A binder at this site had to cover a surface rich in arginines and small polar side chains, with only scattered hydrophobic patches. Burying such groups costs them their water, so the chemical problem was how to repay that cost through hydrogen bonds, charge pairing and close fit. The target was a bacterial RNase H type-1 domain-containing protein, and the binder a 67-residue miniprotein. All structures and all gains or losses in binding described here were computed, and none was checked by experiment.

Target sequence: MPNLMLFTDGSVDTKTRVGFGAYLAVENIDSPLSDLLATVKVKPFENTSSTRLELQTLLWAINEVLLANTEQTQRVIIYSDSQNIVGLPARRAGLEQRDYCANSGKRLNNADLYQQFYGMMDRCTCTLIKLDGHKPAREKDTLDKVYALVDKTSRAALRHFNHPRMDYEFR

Starting binder sequence: MKKMTFDEFLEKVKYFLAREMGFPPDASEDSSFDYYLDNGYFDIEDLEDLYEIMGFDEFLDWLRNLR

Structure prediction before any mutation:
């Protein structure tokens, strides 16, 4: 089965609480960066935070990838700088045991996102690889450079949303 | 040992952001916390979930990596 490399990132505007998630899904990263950049997908999310957007973006990206191959188990290598995402697999047993509720009995605020994440893990063979998002440019390897394309795209989308007339001369 | 309440958790978060991470520079504990909320790093609902599902040391590591 082919391995798919999936890169996700996002950017949020705090005043509007609108964020843009972006992903790149490819089988290899040997192509020129300009060609890889052209394959990045972008989606807006409303009423979100940087923390929530990380998970929303991943779930969206995986669902799009899995819809393309409903008859096969998809093997996916997920690259993310999100500590929150990387920590979720270890918390599964505890969350399921408590039925996604706080000690008070109230359902956790993001319970649906956690459940969707674990459902995703059941639908694909996924490996999560943590990237260091704070590397200096001279220390970035090929994986870091591909990840930067996704980050750049999410930031550009948010900038364009905030300034829709940037493509024109100021009049 | 008595488990930390959410209010006690928030006080520790405010202290950690302002004094251990020191960002924004020279901010009070309340001003630092408000900065992170206002910039969308998290909202209160996110913190309520993380309080329930993370160990505190794991949570502090998470805070260090937000920037």
């Amino acid at each position: 089965m082919p391995n798919l490399m999936l890169f996700t990132d996002g950017s949020v505007d705090t005043k509007t609480r609108v964020g843009f998630g972006a992903y790149l899904a490819v089988e290899n990263i040997d192509s020129p960066l300009s060609d890889l950049l052209a394959t990045v997908k972008v989606k807006p999310f409303e009423n979100t935070s940087s923390t929530r957007l990380e998970l929303q973006t991943l779930l969206w990206a995986i669902n799009e990838v899995l819809l393309a191959n409903t008859e096969q188990t998809q093997r996916v290598i997920i690259y993310s700088d999100s500590q929150n995402i990387v920590g979720l697999p270890a918390r599964r047993a505890g969350l399921e045991q408590r039925d996604y509720c706080a000690n008070s009995g109230k359902r956790l605020n993001n319970a649906d996102l956690y459940q969707q994440f674990y459902g995703m893990m059941d639908r694909c063979t996924c490996t999560l690889i943590k990237l260091d998002g704070h590397k200096p440019a001279r220390e970035k390897d090929t994986l870091d450079k591909v990840y930067a394309l996704v980050d750049k795209t999410s930031r550009a989308a948010l900038r364009h949303f905030n300034h829709p007339r940037m493509d024109y001369e100021f009049r | 040992m008595k488990k930390m309440t959410f209010d006690e958790f928030l006080e520790k978060v405010k202290y950690f952001l302002a004094r251990e991470m020191g960002f924004p520079p020279d901010a009070s504990e309340d001003s630092s916390f408000d900065y992170y909320l206002d910039n969308g790093y998290f909202d209160i609902e996110d913190l309520e979930d993380l309080y329930e599902i993370m160990g505190f040391d794991e949570f502090l590591d998470w805070l260090r990596n937000l920037r």

In the starting model, the binder's acidic third helix lay against the target's Thr51, Arg52 and the loop around Asn109. The binder loop before it reached the target's Ser50, while the fourth helix met Gln83, Asn84 and Arg91. Each variant was built from, and compared with, the best design so far, called the reference.

## Variant 1: Asp49Met

Asp49Met was strongly disfavored by the calculation. In the binder's third helix, Asp49 had hydrogen-bonded to the backbone of the target's Asn109 and Asn110 and to the side chains of Asn109 and Tyr114. With methionine, no reliable complex emerged. A carboxylate is well suited to accepting bonds from a loop's backbone NH groups, and a nonpolar replacement probably left them without a partner.

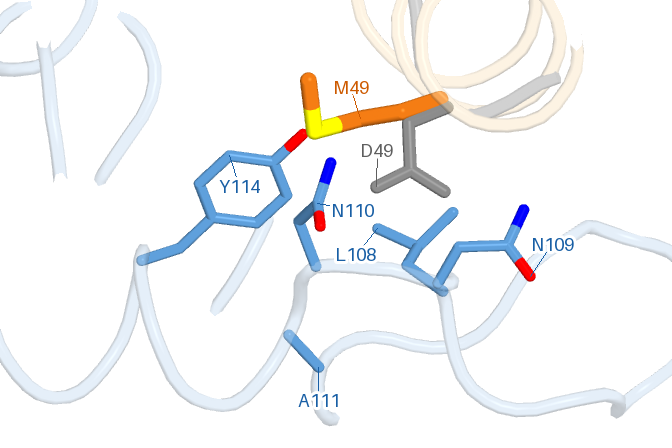
Asp49Met laid onto the reference pose near target Leu108, Asn109, Asn110 and Tyr114, with the old side chain gray, the new one orange and target residues blue. Only one of the repeated predictions is pictured each time, with dashes for its possible hydrogen bonds; some don't hold up in repeat predictions, and the text doesn't count them.

## Variant 2: Leu66Ile

With Leu66Ile, the modelled interface improved, and this variant became the reference. Leu66, in the binder's tail, had no lasting target contact, and isoleucine only grazed the target's His134. Elsewhere, binder Tyr41 and Asp46 gained hydrogen bonds to target Ser50 and Thr51, and binder Leu50 settled against Asn84, although the salt bridges to target Arg52 disappeared. The branched side chain may have adjusted how the binder sat, since its own contact hardly explained the gain.

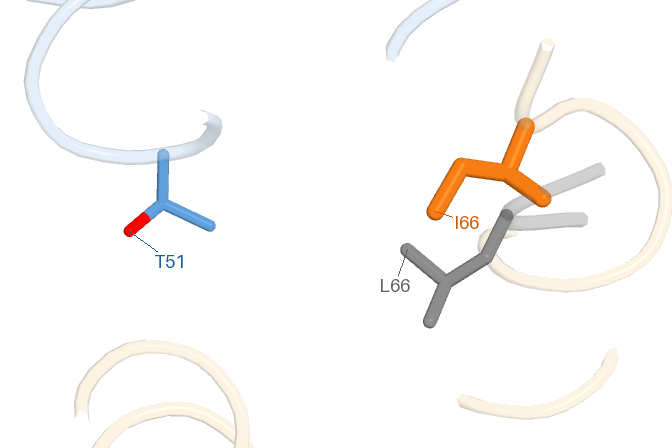
Leu66Ile, shown with target Thr51.

## Variant 3: Asp46Tyr

Asp46Tyr ranked about level with the reference and was not retained. From the third helix, Asp46 had hydrogen-bonded to the target's Ser49, Ser50 and Thr51. Tyrosine still lay against Thr51 but bonded to Asn84 and Arg91 instead. The binder shifted, its Asp43 giving up a salt bridge with target Arg17 and bonding to Ser49. One polar network seems to have been exchanged for another of similar worth.

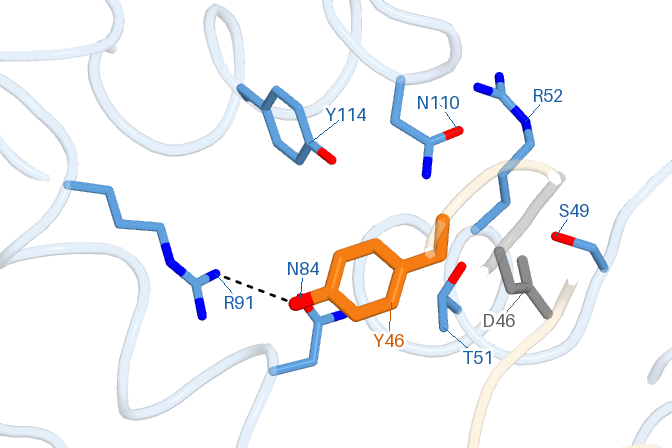
Asp46Tyr among target residues including Ser49, Thr51, Asn84 and Arg91.

## Variant 4: Asp49Ile + Trp62His

Asp49Ile + Trp62His ranked far lower. Asp49 had been bonded to the target's Asn109, Asn110 and Tyr114, and Trp62, in the fourth helix, had rested on Asn84. The variant could not be placed on the target with confidence. Losing the carboxylate was a plausible cause, given the result with methionine, but the smaller ring at position 62 may also have contributed.

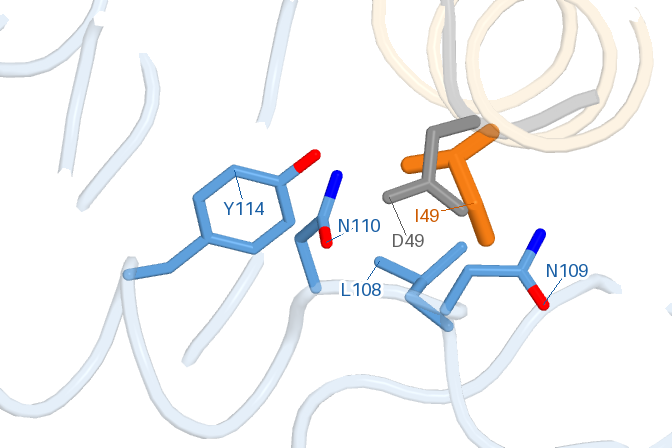
Asp49Ile laid onto the reference pose beside target Leu108, Asn109, Asn110 and Tyr114.

## Variant 5: Lys3Gly + Glu48Tyr

The pair Lys3Gly + Glu48Tyr was expected to hurt binding. Position 3, near the binder's N-terminus, only brushed the target's Asn103 with either residue. Glu48, in the third helix, had formed a salt bridge with target Lys106 and a hydrogen bond to Asn109, whereas tyrosine found no stable partner. That loss suggested an explanation, though this variant could not separate the two substitutions.

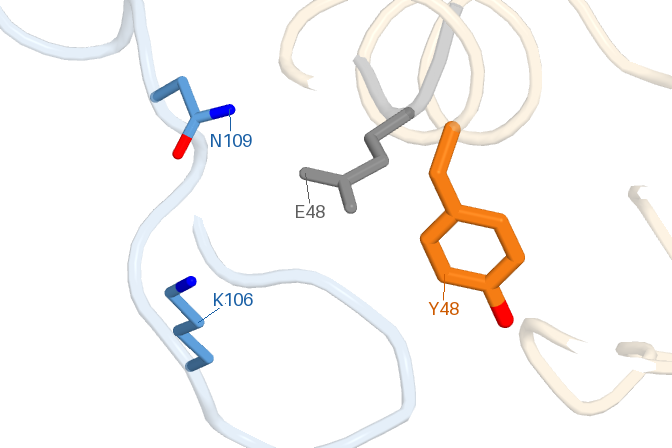
Glu48Tyr with target Lys106 and Asn109.

## Variant 6: Glu48Tyr

On its own, Glu48Tyr was far inferior by the score. The binder now had no dependable pose, so this substitution was enough to do harm. A neutral aromatic ring presumably could not replace the glutamate's pairing with target Lys106 and its bond to Asn109. The contacts did not explain why the loss had been milder alongside Lys3Gly.

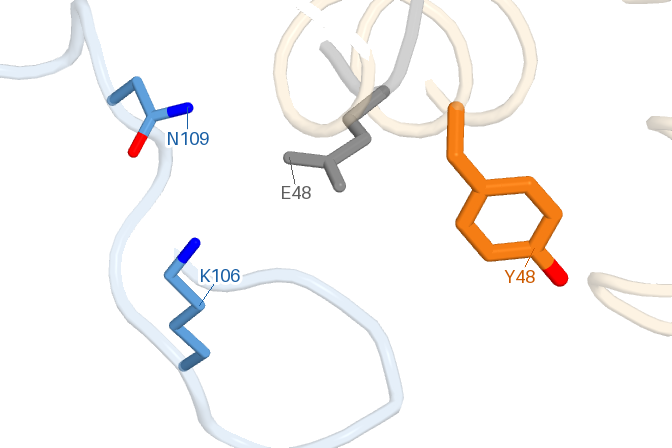
The single substitution Glu48Tyr beside target Lys106 and Asn109.

## Variant 7: Glu58Ile

Glu58Ile made the modelled interface deteriorate sharply. From the fourth helix, Glu58 had lain against the target's Gln83, hydrogen-bonded to it and paired with Arg91. Isoleucine kept none of these contacts, and rearranged hydrogen bonds elsewhere did not compensate. The position appeared to need both the reach and the polar, charged tip of glutamate.

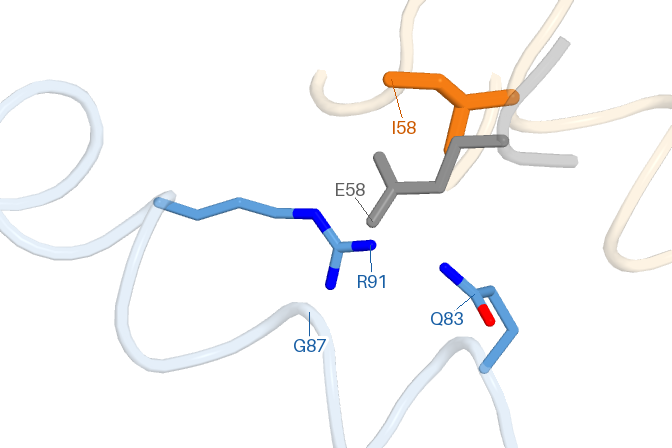
Glu58Ile near target Gln83, Gly87 and Arg91.

## Variant 8: Ile53Gln

The calculation heavily disfavored Ile53Gln. Ile53, at the end of the third helix, had nestled against the target's Arg91, Leu108 and Tyr114. Glutamine touched all of these, reached Leu95 and made side-chain hydrogen bonds to Arg91 and Tyr114. The extra contacts therefore did not mean a better design. In this largely hydrophobic patch, burying a longer, flexible amide probably cost more than its bonds returned.

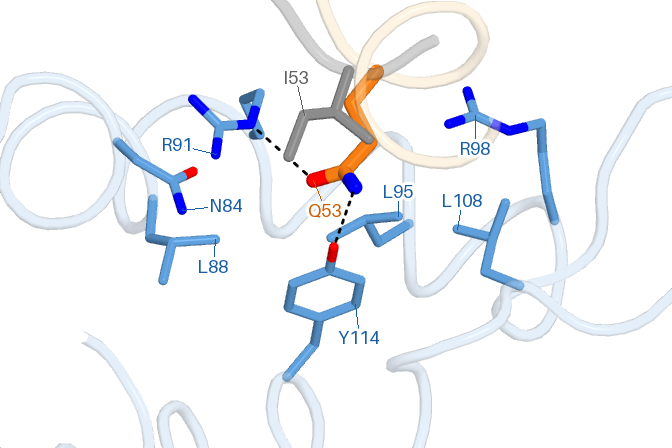
Ile53Gln among target residues including Arg91, Leu95, Leu108 and Tyr114.

## Variant 9: Glu45Phe

Glu45Phe ranked lower than the reference. At the start of the third helix, both residues lay against the target's Asn109 and bonded to it through their backbone. The losses came elsewhere, as binder Tyr41, Leu50 and Met54 let go of target Ser50, Asn84 and Gln83, respectively. A bulky ring may have disturbed the seating of the helix, but the local contacts offered no clear cause.

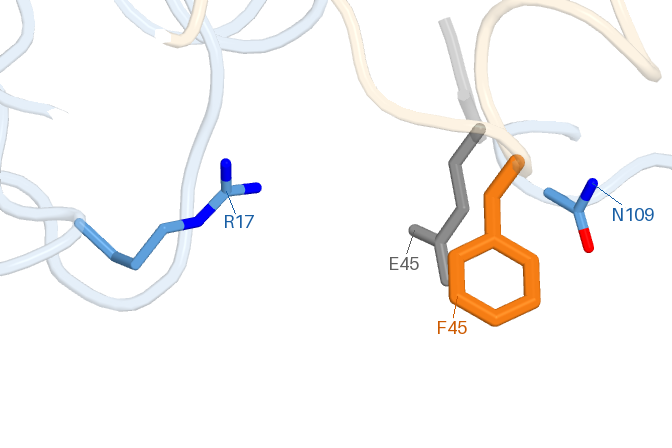
Phe45 replacing Glu45 near target Arg17 and Asn109.

## Variant 10: Phe42Leu

Phe42Leu was favored by the calculation and joined Leu66Ile in the new reference. Phe42, in the loop before the third helix, had made only glancing contact with the target's Thr14 and Ser50. With leucine, the backbone at this position hydrogen-bonded to Thr14. Binder Gly40 added a backbone-to-backbone bond to the same threonine and Asp43 moved against it, while Leu37 lost its bond there. The smaller side chain likely let the loop lie closer to the target.

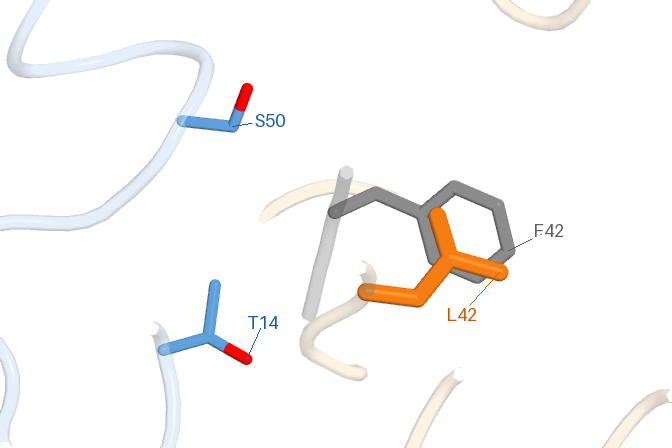
Phe42Leu with target Thr14 and Ser50.

## Variant 11: Asp46Phe + Glu58Pro

For Asp46Phe + Glu58Pro, the result was a much lower rank. Phenylalanine touched the target's Thr51 and Asn84 but lost the aspartate's bonds to Ser49, Ser50 and Thr51, and it lacked tyrosine's hydroxyl for making others. Proline, which tends to disrupt helices, lost the glutamate's contacts with Gln83 and Arg91. The binder moved, and its loop's backbone bonds to target Thr14 broke. Either substitution could have been responsible, although removing Glu58 had already been costly by itself.

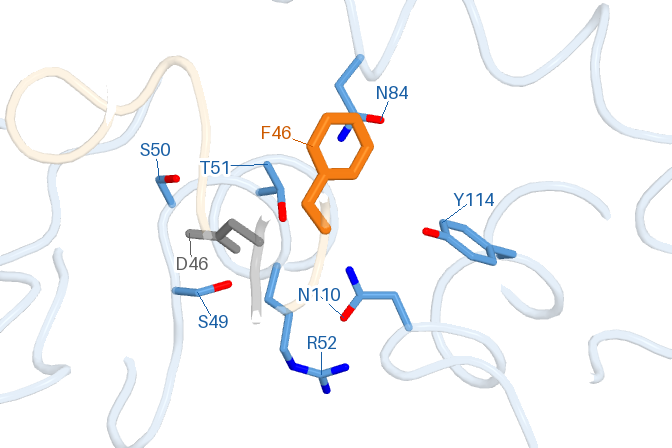
Asp46Phe among target residues including Ser49, Ser50, Thr51 and Asn84.

## Variant 12: Leu37Met + Leu50Arg

The modelled interface deteriorated with Leu37Met + Leu50Arg. Position 37, in the second helix, stayed at the fringe of the target's Thr14. Leu50, in the third helix, had sat against Thr51 and Asn84, and arginine bonded to Asn84 but brought a positive charge close to target Arg91. The pose changed and the loop's backbone bonds to Thr14 were lost. Charge repulsion was a reasonable suspect, though neither substitution was tested alone.

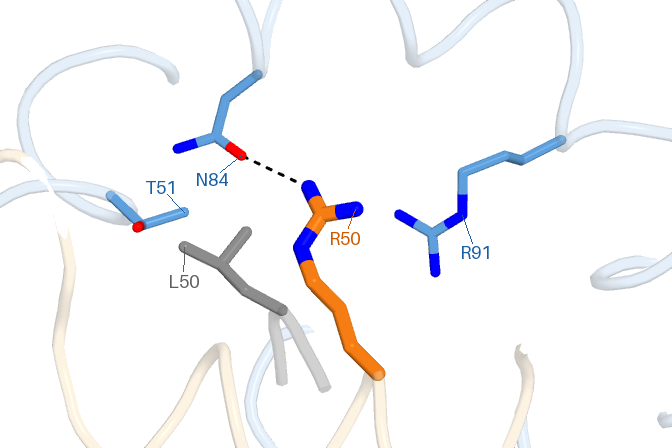
Leu50Arg with target Thr51, Asn84 and Arg91.

## Variant 13: Ile53Met

Ile53Met was inferior by the score. Methionine preserved the contacts with the target's Arg91 and Tyr114 and extended to Leu95 and Leu108, but binder Gly40 and Leu42 lost their bonds to Thr14. It did less harm than glutamine had, consistent with a preference for nonpolar groups here. Both results suggested that a long, flexible side chain fitted less well than a compact, branched one.

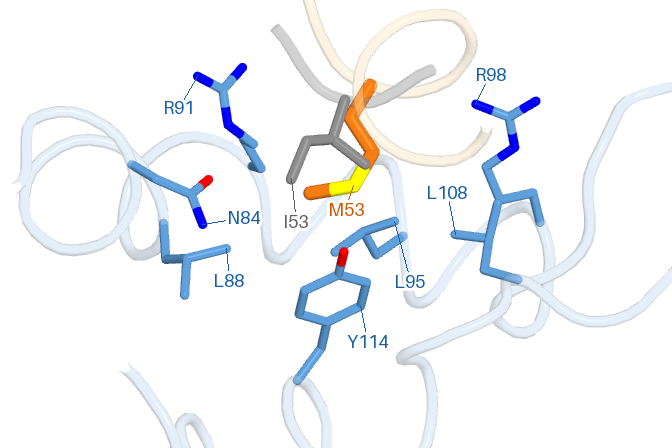
Ile53Met facing target residues including Arg91, Leu95, Leu108 and Tyr114.

## Variant 14: Glu45Trp

Glu45Trp was predicted to hurt binding. In this reference, Glu45 had a salt bridge with the target's Arg17. Tryptophan gave that up, lay against Asn109 and hydrogen-bonded to Asn110, while the binder loop's backbone bonds to Thr14 disappeared. As with phenylalanine, a large ring here was accompanied by losses elsewhere, suggesting that bulk suited this spot poorly.

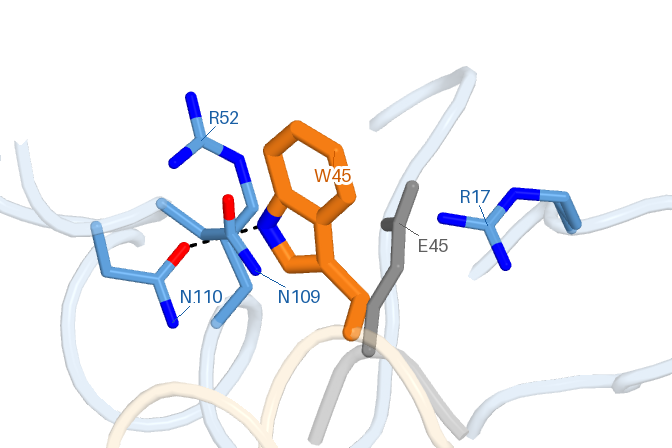
Glu45Trp near target Arg17, Arg52, Asn109 and Asn110.

## Variant 15: Met54Gln + Glu58Leu

Met54Gln + Glu58Leu fell far below the reference in rank. Met54, in the loop between the third and fourth helices, had covered the target's Gln83, Asn84 and Arg91, and Glu58 had bonded to Gln83 and Arg91. No credible binding arrangement was found for the variant. The result agreed with the earlier replacements of Glu58, but left the effect of Met54Gln unresolved.

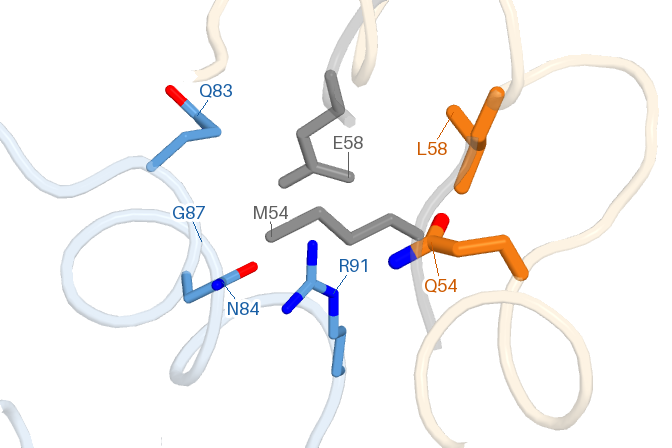
Met54Gln + Glu58Leu beside target Gln83, Asn84, Gly87 and Arg91.

## Variant 16: Asp43Ser + Ile53Val

Asp43Ser + Ile53Val was superior by the score and became the reference. Serine kept the binder loop against the target's Thr14 but gave up the salt bridge to Arg17. Valine retained isoleucine's contacts with Arg91 and Tyr114. Binder Asp49 moved against Tyr114 while losing its contact with Leu108 and a bond to Asn109, and binder Asp61 came to rest on Gln83. Smaller side chains may have allowed a closer fit, but neither substitution could be credited separately.

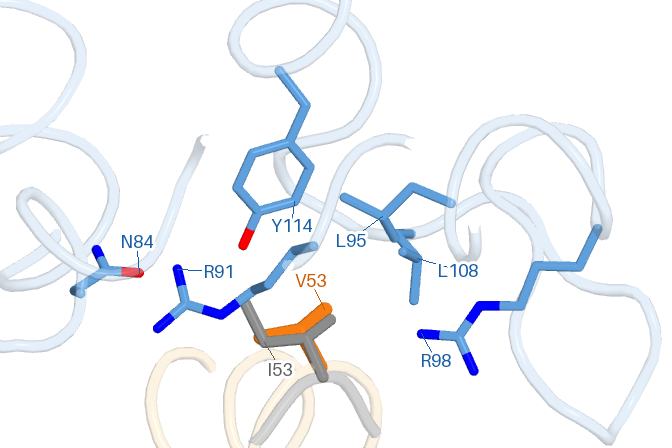
Ile53Val among target residues including Arg91, Leu108 and Tyr114.

## The resulting design

The best design overall carried Phe42Leu + Asp43Ser + Ile53Val + Leu66Ile. It ranked far higher than the starting binder, and its interface was predicted with confidence.

Final binder sequence: MKKMTFDEFLEKVKYFLAREMGFPPDASEDSSFDYYLDNGYLSIEDLEDLYEVMGFDEFLDWLRNIR

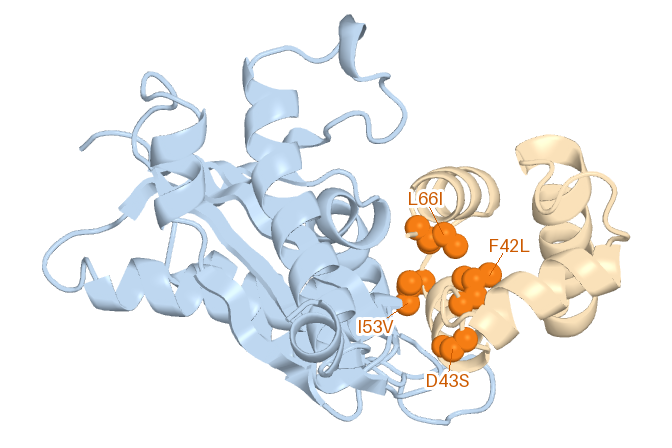
The whole final complex, with the target pale blue, the binder pale orange and the side chains that differ from the start as orange spheres.

## What the target wanted from a binder

The predictions favored acidic side chains with specific partners: binder Asp49 at the target's Asn110 backbone and Tyr114, Glu58 at Gln83 and Arg91, and Glu48 near Lys106, although that last pairing was not a firm contact in the final model. Binder Asp46 bonded to the target's Ser49, Ser50 and Thr51, but tyrosine, which made other hydrogen bonds, served about as well.

Among nonpolar positions, the calculations preferred a compact, branched residue at 53 against target Arg91 and Tyr114, leucine over phenylalanine at 42, where the loop backbone bonded to Thr14, and isoleucine over leucine at 66. Binder Leu50, Met54 and Trp62 covered the area around target Asn84 in the final model, though none was varied alone.

The predictions argued against nonpolar replacements at 49 and 58, large rings at 45 and 48, long or polar side chains at 53 and, more tentatively, positive charge near target Arg91. Added contacts at one position were a poor guide to rank, especially when the binder loop lost its hold on Thr14.